An arginine stood out at the edge of this site, a long, charged side chain at the end of a helix face made largely of small and hydrophobic residues. The target was an Hsp70 family protein from Actinomycetota, possibly just one domain of it, and the binder was a 115-residue nanobody. Whether each change helped or hurt binding was computed, as were the structures, and none of it was checked by experiment.

Target sequence: MSDRAYHLGIDLGTTFTACGLARDGRAEVVTLGVRTAAVPTVAHRLAGGAFLGGEAAENRAVSEPARVAREFKRRLGDPTPLLLGGQPVDPTRLYAEVLGWVVDHARTTEGQGPELVAVTHPAT

Starting nanobody: QVQLVESGGALVQPGGSLRLSCAASGFSLYSLLVRWYRQAPGKEREWVAGMVVTAGLTSYEDSVKGRFTISRDDARNTVYLQMNSLKPEDTAVYYCNVLFRRDYWGQGTQVTVSS

This is the structural model for those sequences.
């Protein structure tokens, strides 16, 4: 049984994040949530410094609102950091951490990482 | 064979500069997430800087912002970390991390900032 290489396309929006993969000339949706294809664009900073994305991060907003960030894509040029759990975090880092979370989710689901990651850019 | 090799670590005086390299072989760095981490003796590995290669976006840990710059050279399949205004607290082994089929790490390069 051979491994199957795939490409990953990520649409990290201001409010929602969605993901698809392409393999053997076919595209399919990656289910990022428990039962959903799309998840909120949210990052949660764990006490140990790692980040959660998706529904797990959204669920932490009730109990740990000071450690959850939203809508940070709008702030990618903004020099003002967010404070998450008292620690300053660059909005660009939050964007990168959510992208990493999506890639890690896909790798776990597929049993191997993608060969290429494409990120959908909004028109400027 | 897939390989990441960090280089450029050295002993340098406070206020000095170094450029670290992370060279990839066996795969392309284009369209990947590239990150730099560091680990000081007796401490946990910490994130330092990252690049979303496909979007050309960079980010930095707050204590290195304005002093460190991540960049890339696609022709050499290499990512760089330019470190300026080095401080003793920057002393650590620096690691390059790249996502490919697996989560790849280099073996690290030692940076020592001491008088």
């Amino acid at each position: 049984m051979s491994d199957r290489a795939y490409h990953l396309g990520i649409d990290l929006g201001t409010t929602f994040t969605a993901c698809g993969l392409a393999r053997d000339g076919r595209a399919e949706v990656v289910t990022l949530g428990v039962r959903t294809a799309a998840v909120p664009t949210v990052a949660h900073r764990l006490a140990g410094g790692a980040f959660l994305g998706g529904e797990a991060a959204e669920n932490r907003a009730v109990s740990e609102p000071a450690r959850v960030a939203r809508e940070f894509k709008r702030r990618l040029g903004d020099p003002t950091p967010l404070l998450l759990g008292g620690q300053p975090v660059d909005p660009t880092r939050l964007y990168a951490e959510v992208l990493g979370w999506v890639v890690d989710h896909a790798r776990t689901t597929e049993g191997q990482g993608p060969e290429l990651v494409a990120v959908t850019h909004p028109a400027t | 064979q897939v390989q990441l090799v960090e280089s450029g670590g050295a002993l340098v005086q406070p206020g000095g500069s170094l450029r670290l390299s992370c060279a990839a072989s066996g795969f392309s760095l284009y369209s990947l997430l590239v990150r730099w981490y560091r680990q000081a003796p007796g401490k946990e590995r910490e994130w330092v800087a990252g690049m979303v290669v496909t979007a050309g976006l960079t980010s930095y840990e707050d204590s290195v912002k304005g002093r460190f710059t991540i960049s890339r050279d696609d022709a050499r399949n290499t990512v760089y970390l330019q470190m300026n205004s080095l401080k003793p607290e920057d002393t650590a082994v620096y690691y390059c991390n790249v996502l490919f089929r697996r989560d790849y790490w280099g073996q690290g390069t030692q940076v020592t900032v001491s008088s």

Numbering here is sequential along each chain and follows no antibody scheme. In the starting model, the binder's CDR2 lay against the target helix, with Val52 on Ala96 and Leu99, Leu57 on Tyr95, and Ser59 on Thr92 and Arg93. Binder Leu99 in CDR3 met target Val103, while backbone hydrogen bonds joined binder Ser31 to target Val117 and binder Arg101 to target Gly113. From the framework, Trp47, Asp62 and Lys65 reached target Arg93, Pro88 and Asp90, respectively. Each mutant was made from and compared with the best design so far, called the reference.

The first mutant combined Leu32→Tyr and Leu33→Met in CDR1. Leu32 had only grazed target Glu115, and Leu33 target Ala96 and Gly100. Predicted binding was weaker, and the complex could not be modelled reliably. The light contacts may not have meant spare room, though neither substitution was tested alone.

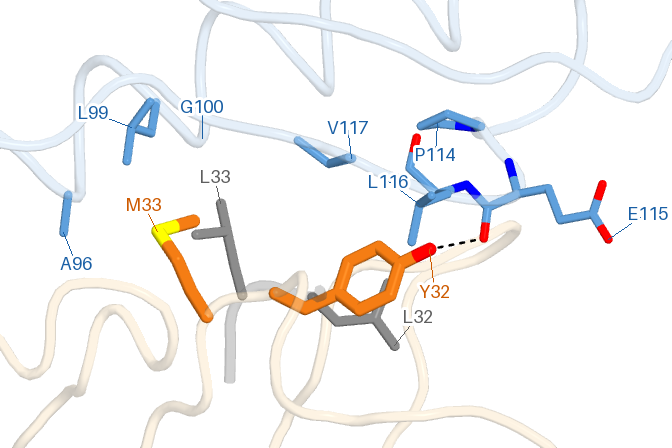
Leu32→Tyr and Leu33→Met near target Ala96, Gly100 and Glu115, with old side chains gray, new ones orange and target residues blue. Dashes in these pictures mark polar contacts in a single prediction; the discussion ignores those that don't recur across predictions.

Arg101→Tyr changed the CDR3 residue whose backbone bonded to target Gly113. Predicted binding stayed about the same, so the reference was kept. The tyrosine preserved that bond and rested against target Gln112 and Gly113. A bond between backbones needs no particular side chain, which probably explained the tolerance.

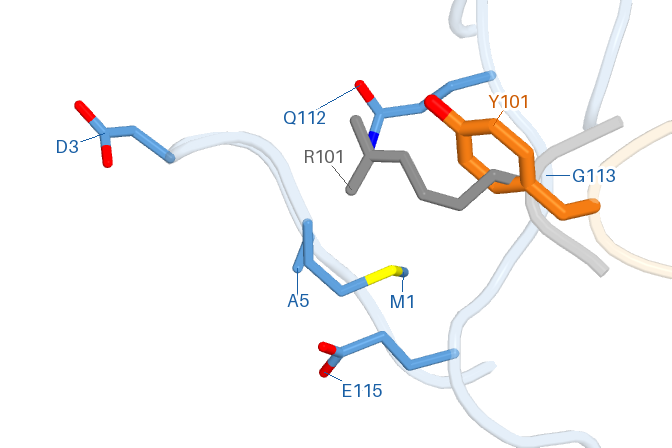
Arg101→Tyr beside target Gln112, Gly113 and Glu115.

In CDR2, Thr54→Met replaced a residue in faint contact with target Val117, Val119 and His121. This mutant was predicted to bind far more weakly. No dependable pose emerged, but exchanging a polar side chain for a long hydrophobic one may have suited this spot beside the target strand poorly.

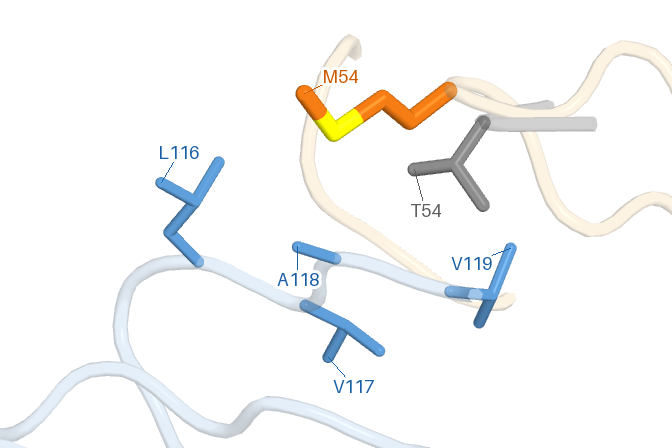
Thr54→Met beside the target stretch from Leu116 to Val119.

Arg35→Pro came together with Arg101→Ser. Arg35 had no consistent target contact, while Arg101 had its backbone bond to target Gly113. The pair was computed to be highly unfavorable and left the binder's placement uncertain. Proline lacks a backbone NH and could have disturbed the nanobody's strand at the end of CDR1, although the serine may have contributed.

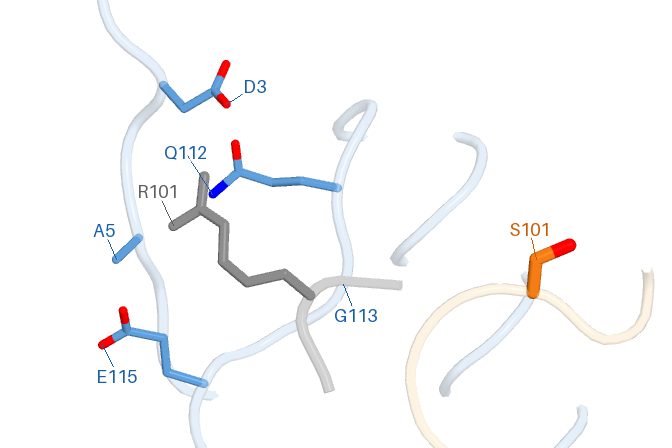
Arg101→Ser, overlaid on the earlier design's pose, near target Gln112, Gly113 and Glu115.

Another CDR1 pair was Ser31→Leu and Leu33→Phe. Ser31 had lain against target Leu116 and bonded to the Val117 backbone, and Leu33 had brushed the target helix. Predicted binding was much weaker, with no trustworthy model of the complex. Both substitutions added bulk, so crowding between CDR1 and the target was a plausible cause.

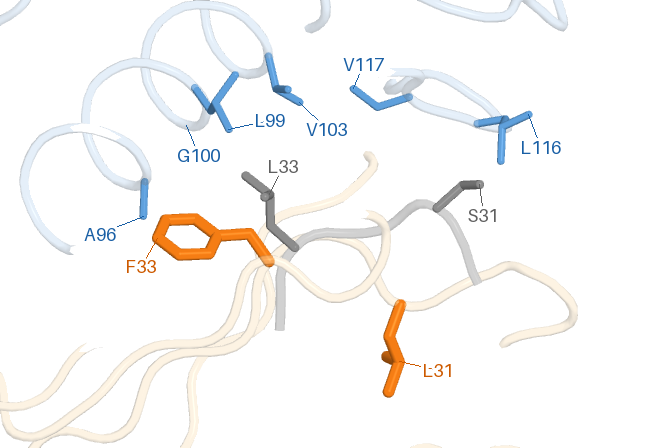
Ser31→Leu and Leu33→Phe with target Ala96, Gly100, Leu116 and Val117.

Leu99→Phe altered the CDR3 residue resting on target Val103. The mutant was predicted to bind far more weakly and could not be placed with confidence. Both side chains are hydrophobic, so shape was the likelier problem: a rigid ring may not have fitted against the helix where leucine did.

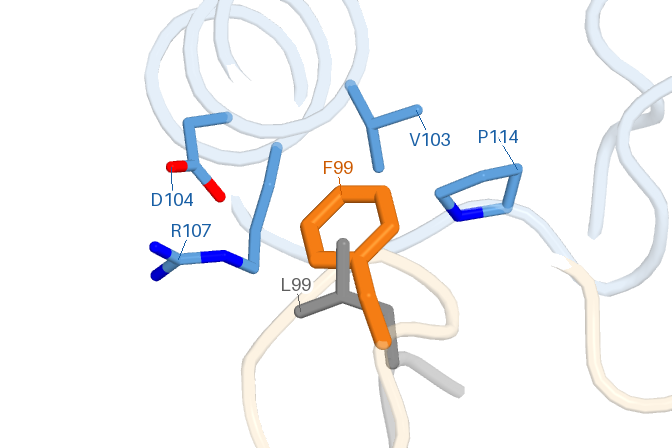
Binder Leu99→Phe, overlaid on the earlier design's pose, near target Val103, Asp104 and Arg107.

Leu32→Met was paired with Phe100→Tyr. Both old residues had skimmed target Glu115, and Phe100 also Gly113 and Pro114. The combination was computed to be unfavorable. Tyr100 settled against target Glu115, and Met32 made only glancing contact with target Pro114, Glu115 and Leu116. These contacts did not explain the loss.

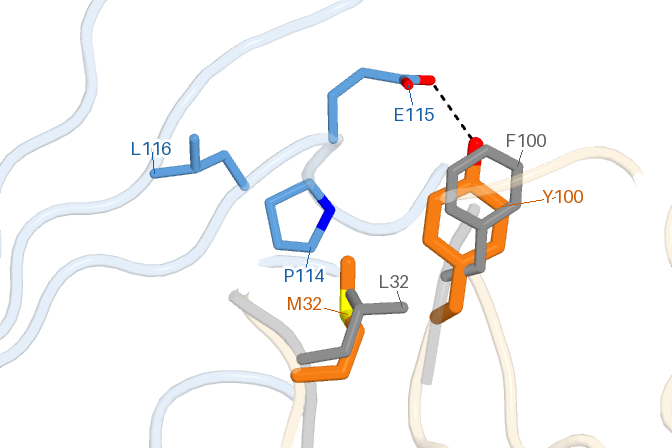
Leu32→Met and Phe100→Tyr around target Pro114, Glu115 and Leu116.

Next came Ala55→Asn and Arg101→Lys. Ala55 had just reached target His121, and Arg101 held the backbone of target Gly113. Predicted binding was stronger, and this mutant became the reference. Asn55 hydrogen-bonded to target Tyr95. Lys101 lay against target Gly113 and Glu115, formed a salt bridge with the latter, and bonded through its backbone to target Arg107. Binder Lys65 also gained a bond to the backbone of target Pro79. Better polar pairing around the hydrophobic patch probably helped, but the credit could not be divided between the substitutions.

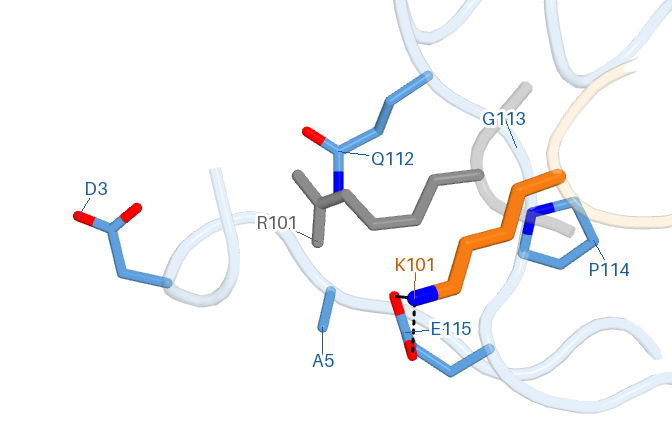
Arg101→Lys beside target Gly113, Pro114 and Glu115.

Ser59→Gln lengthened the side chain sitting against target Thr92 and Arg93. Predicted binding became much weaker, and no reliable pose was found. The binder probably approached the start of the helix too closely to accommodate glutamine.

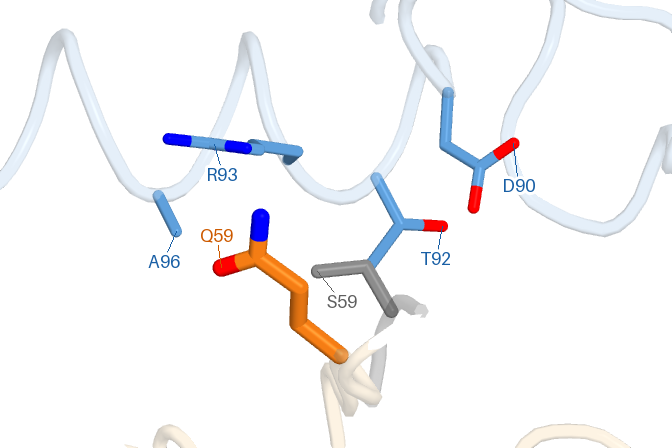
Ser59→Gln near target Asp90, Thr92 and Arg93.

Ser59→Arg, at the same contact, was combined with Lys101→Gln, at the salt bridge to target Glu115. This mutant was predicted to bind far more weakly, again without a convincing pose. Glutamine could not supply the lysine's charge, and arginine may have been too large for position 59, as the preceding mutant suggested.

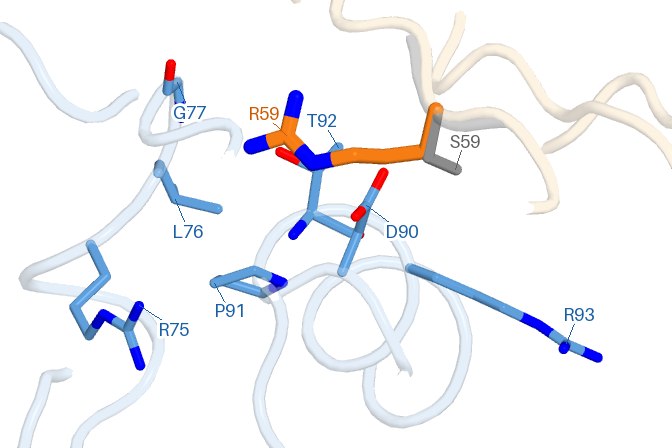
Ser59→Arg, overlaid on the earlier design's pose, near target Asp90, Thr92 and Arg93.

Arg35→Tyr replaced a residue that, in this reference, lightly touched target Glu97. It was computed to be highly unfavorable. Yet the tyrosine contacted target Ala96 and Glu97 and hydrogen-bonded to both, binder Ser59 bonded to target Asp90, and binder Arg102 formed a salt bridge with target Asp104. Meanwhile, binder Val52, Asn55 and Lys65 lost their contacts with target Ala96, Tyr95 and Pro79, respectively. The ring may have shifted the binder out of a better arrangement, or the arginine itself may have mattered, since both mutants lacking it fared badly.

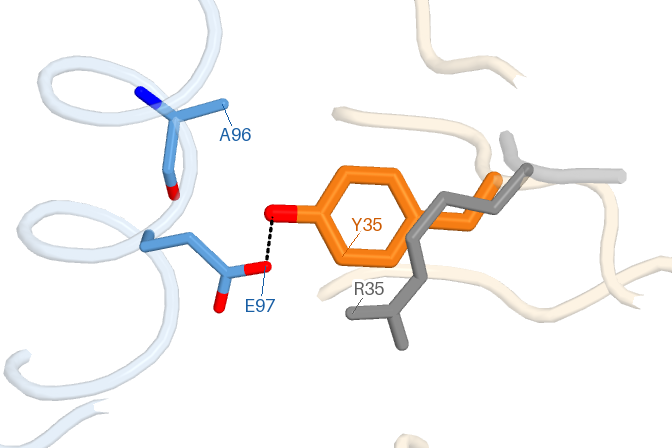
Arg35→Tyr beside target Ala96 and Glu97.

Val52→Ile added one carbon to a side chain lying on target Tyr95, Ala96 and Leu99. The mutant was predicted to bind more tightly and was carried forward as the reference. Ile52 contacted target Tyr95 and Ala96, and binder Leu57 reached target Gly77. However, binder Asn55 lost its bond to Tyr95, and binder Lys101 lost its contacts with Arg107 and Gly113. A fuller hydrophobic fit against the helix may have outweighed those losses.

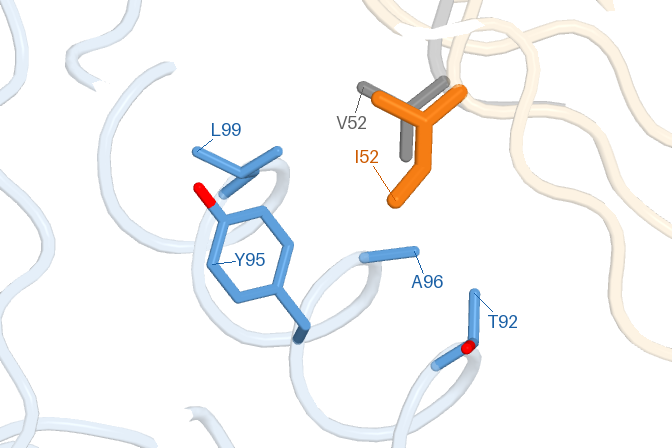
Val52→Ile against target Thr92, Tyr95, Ala96 and Leu99.

Thr54→Gln and Arg102→Asp changed two loosely engaged residues, the first near target Val117, Val119 and His121, the second near target Arg107. Predicted binding was essentially unchanged, and neither was kept. Gln54 bonded to the backbone of target Val119 and Asp102 formed a salt bridge with Arg107, but binder Leu32 and Leu99 lost contact with target Val103 and Gly100, respectively. Gains and losses may have cancelled. The tolerance of glutamine also suggested that length alone had not been methionine's problem.

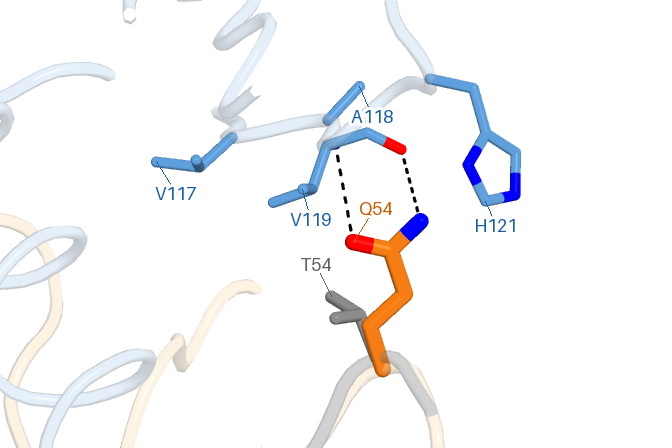
Thr54→Gln beside target Val117, Val119 and His121.

Thr54→Glu and Asn55→Glu put two acids in CDR2, where Thr54 had grazed the target strand and Asn55 now leaned on target His121. Predicted binding was far weaker, and the pose was uncertain. Adjacent negative charges may have repelled each other or been costly to shield from water beside a largely nonpolar strand.

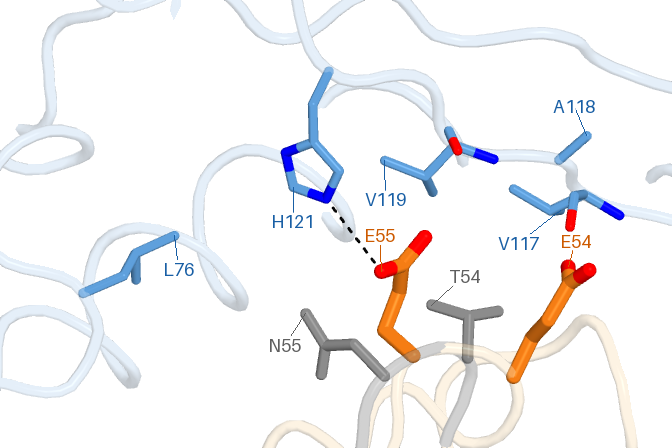
Thr54→Glu and Asn55→Glu near target Leu76, Val119 and His121.

Arg102→Gly removed a CDR3 side chain in marginal contact with target Arg107. The substitution was computed to be roughly neutral, so the reference stood. The glycine stayed in marginal contact, while binder Ser59 picked up target Asp90 and binder Leu57 left target Gly77. The binder's arginine apparently contributed little overall.

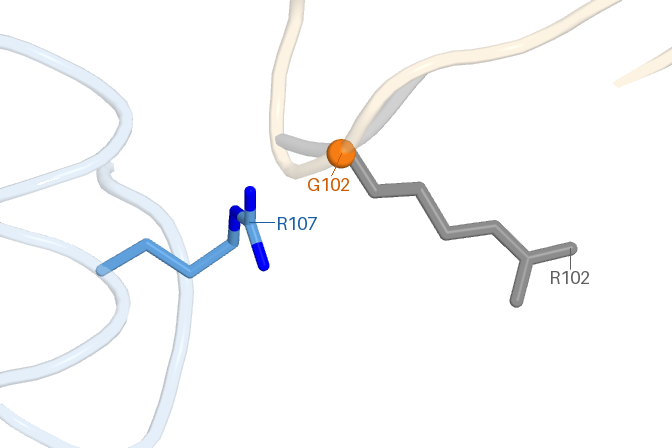
Arg102→Gly beside target Arg107.

Phe100→Gly was then combined with Arg102→Gly. In the reference, Phe100 lay against target Glu115 and Leu116, and Arg102 grazed target Arg107. Predicted binding was stronger, making this the new reference. The backbones of binder Gly100 and Lys101 both hydrogen-bonded to target Arg107, while Gly102 remained peripheral. Since Arg102→Gly alone had been neutral, the gain pointed to Phe100→Gly, at least in this background. Glycine's flexibility probably let the loop turn its carbonyls toward the arginine.

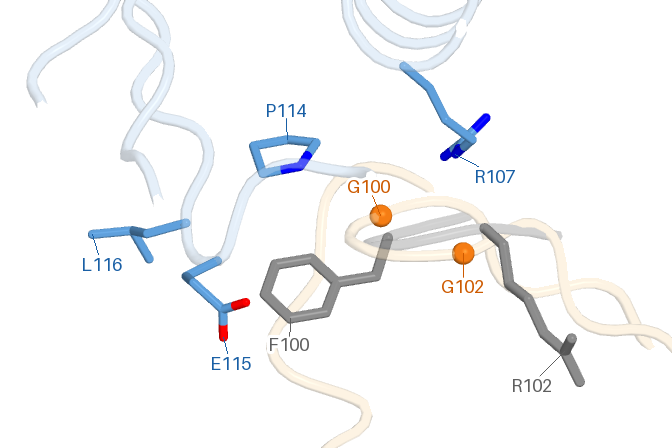
Phe100→Gly and Arg102→Gly near target Arg107, Glu115 and Leu116.

That mutant was the best design overall and was predicted to bind far more tightly than the start, with a confidently modelled interface. It carried Val52→Ile, Ala55→Asn, Phe100→Gly, Arg101→Lys and Arg102→Gly.

Final nanobody: QVQLVESGGALVQPGGSLRLSCAASGFSLYSLLVRWYRQAPGKEREWVAGMIVTNGLTSYEDSVKGRFTISRDDARNTVYLQMNSLKPEDTAVYYCNVLGKGDYWGQGTQVTVSS

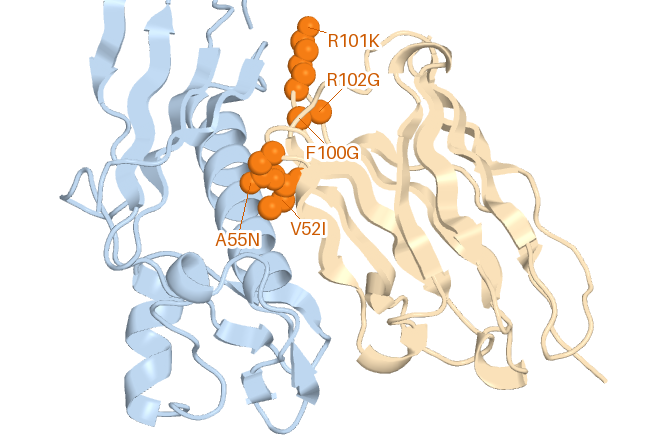
The final complex, with the target pale blue, the binder pale orange and side chains that differ from the start as orange spheres.

Taken together, the predictions favored medium-sized aliphatic side chains against the target helix: binder Ile52 on Tyr95, Ala96 and Leu99, binder Leu32 on Leu99 and Val103, binder Leu33 on Ala96, and binder Leu99 on Gly100. At the helix's start they favored a small Ser59 against target Thr92 and Arg93. The framework's Trp47, Asp62 and Lys65 kept their contacts nearby but were never varied. At the other end, the preferred CDR3 had a glycine at position 100, offering backbone to target Arg107, and a lysine at 101, pairing with target Glu115. Position 102 was tolerant.

The predictions argued against aromatic or otherwise bulkier replacements in binder positions 31 to 33, though these were only tried in pairs. They also disfavored phenylalanine at 99, long side chains at 59, methionine at 54, paired acids at 54 and 55, and replacing Arg35. On this target, close fit and a backbone free to hydrogen-bond appeared to count for more than added bulk.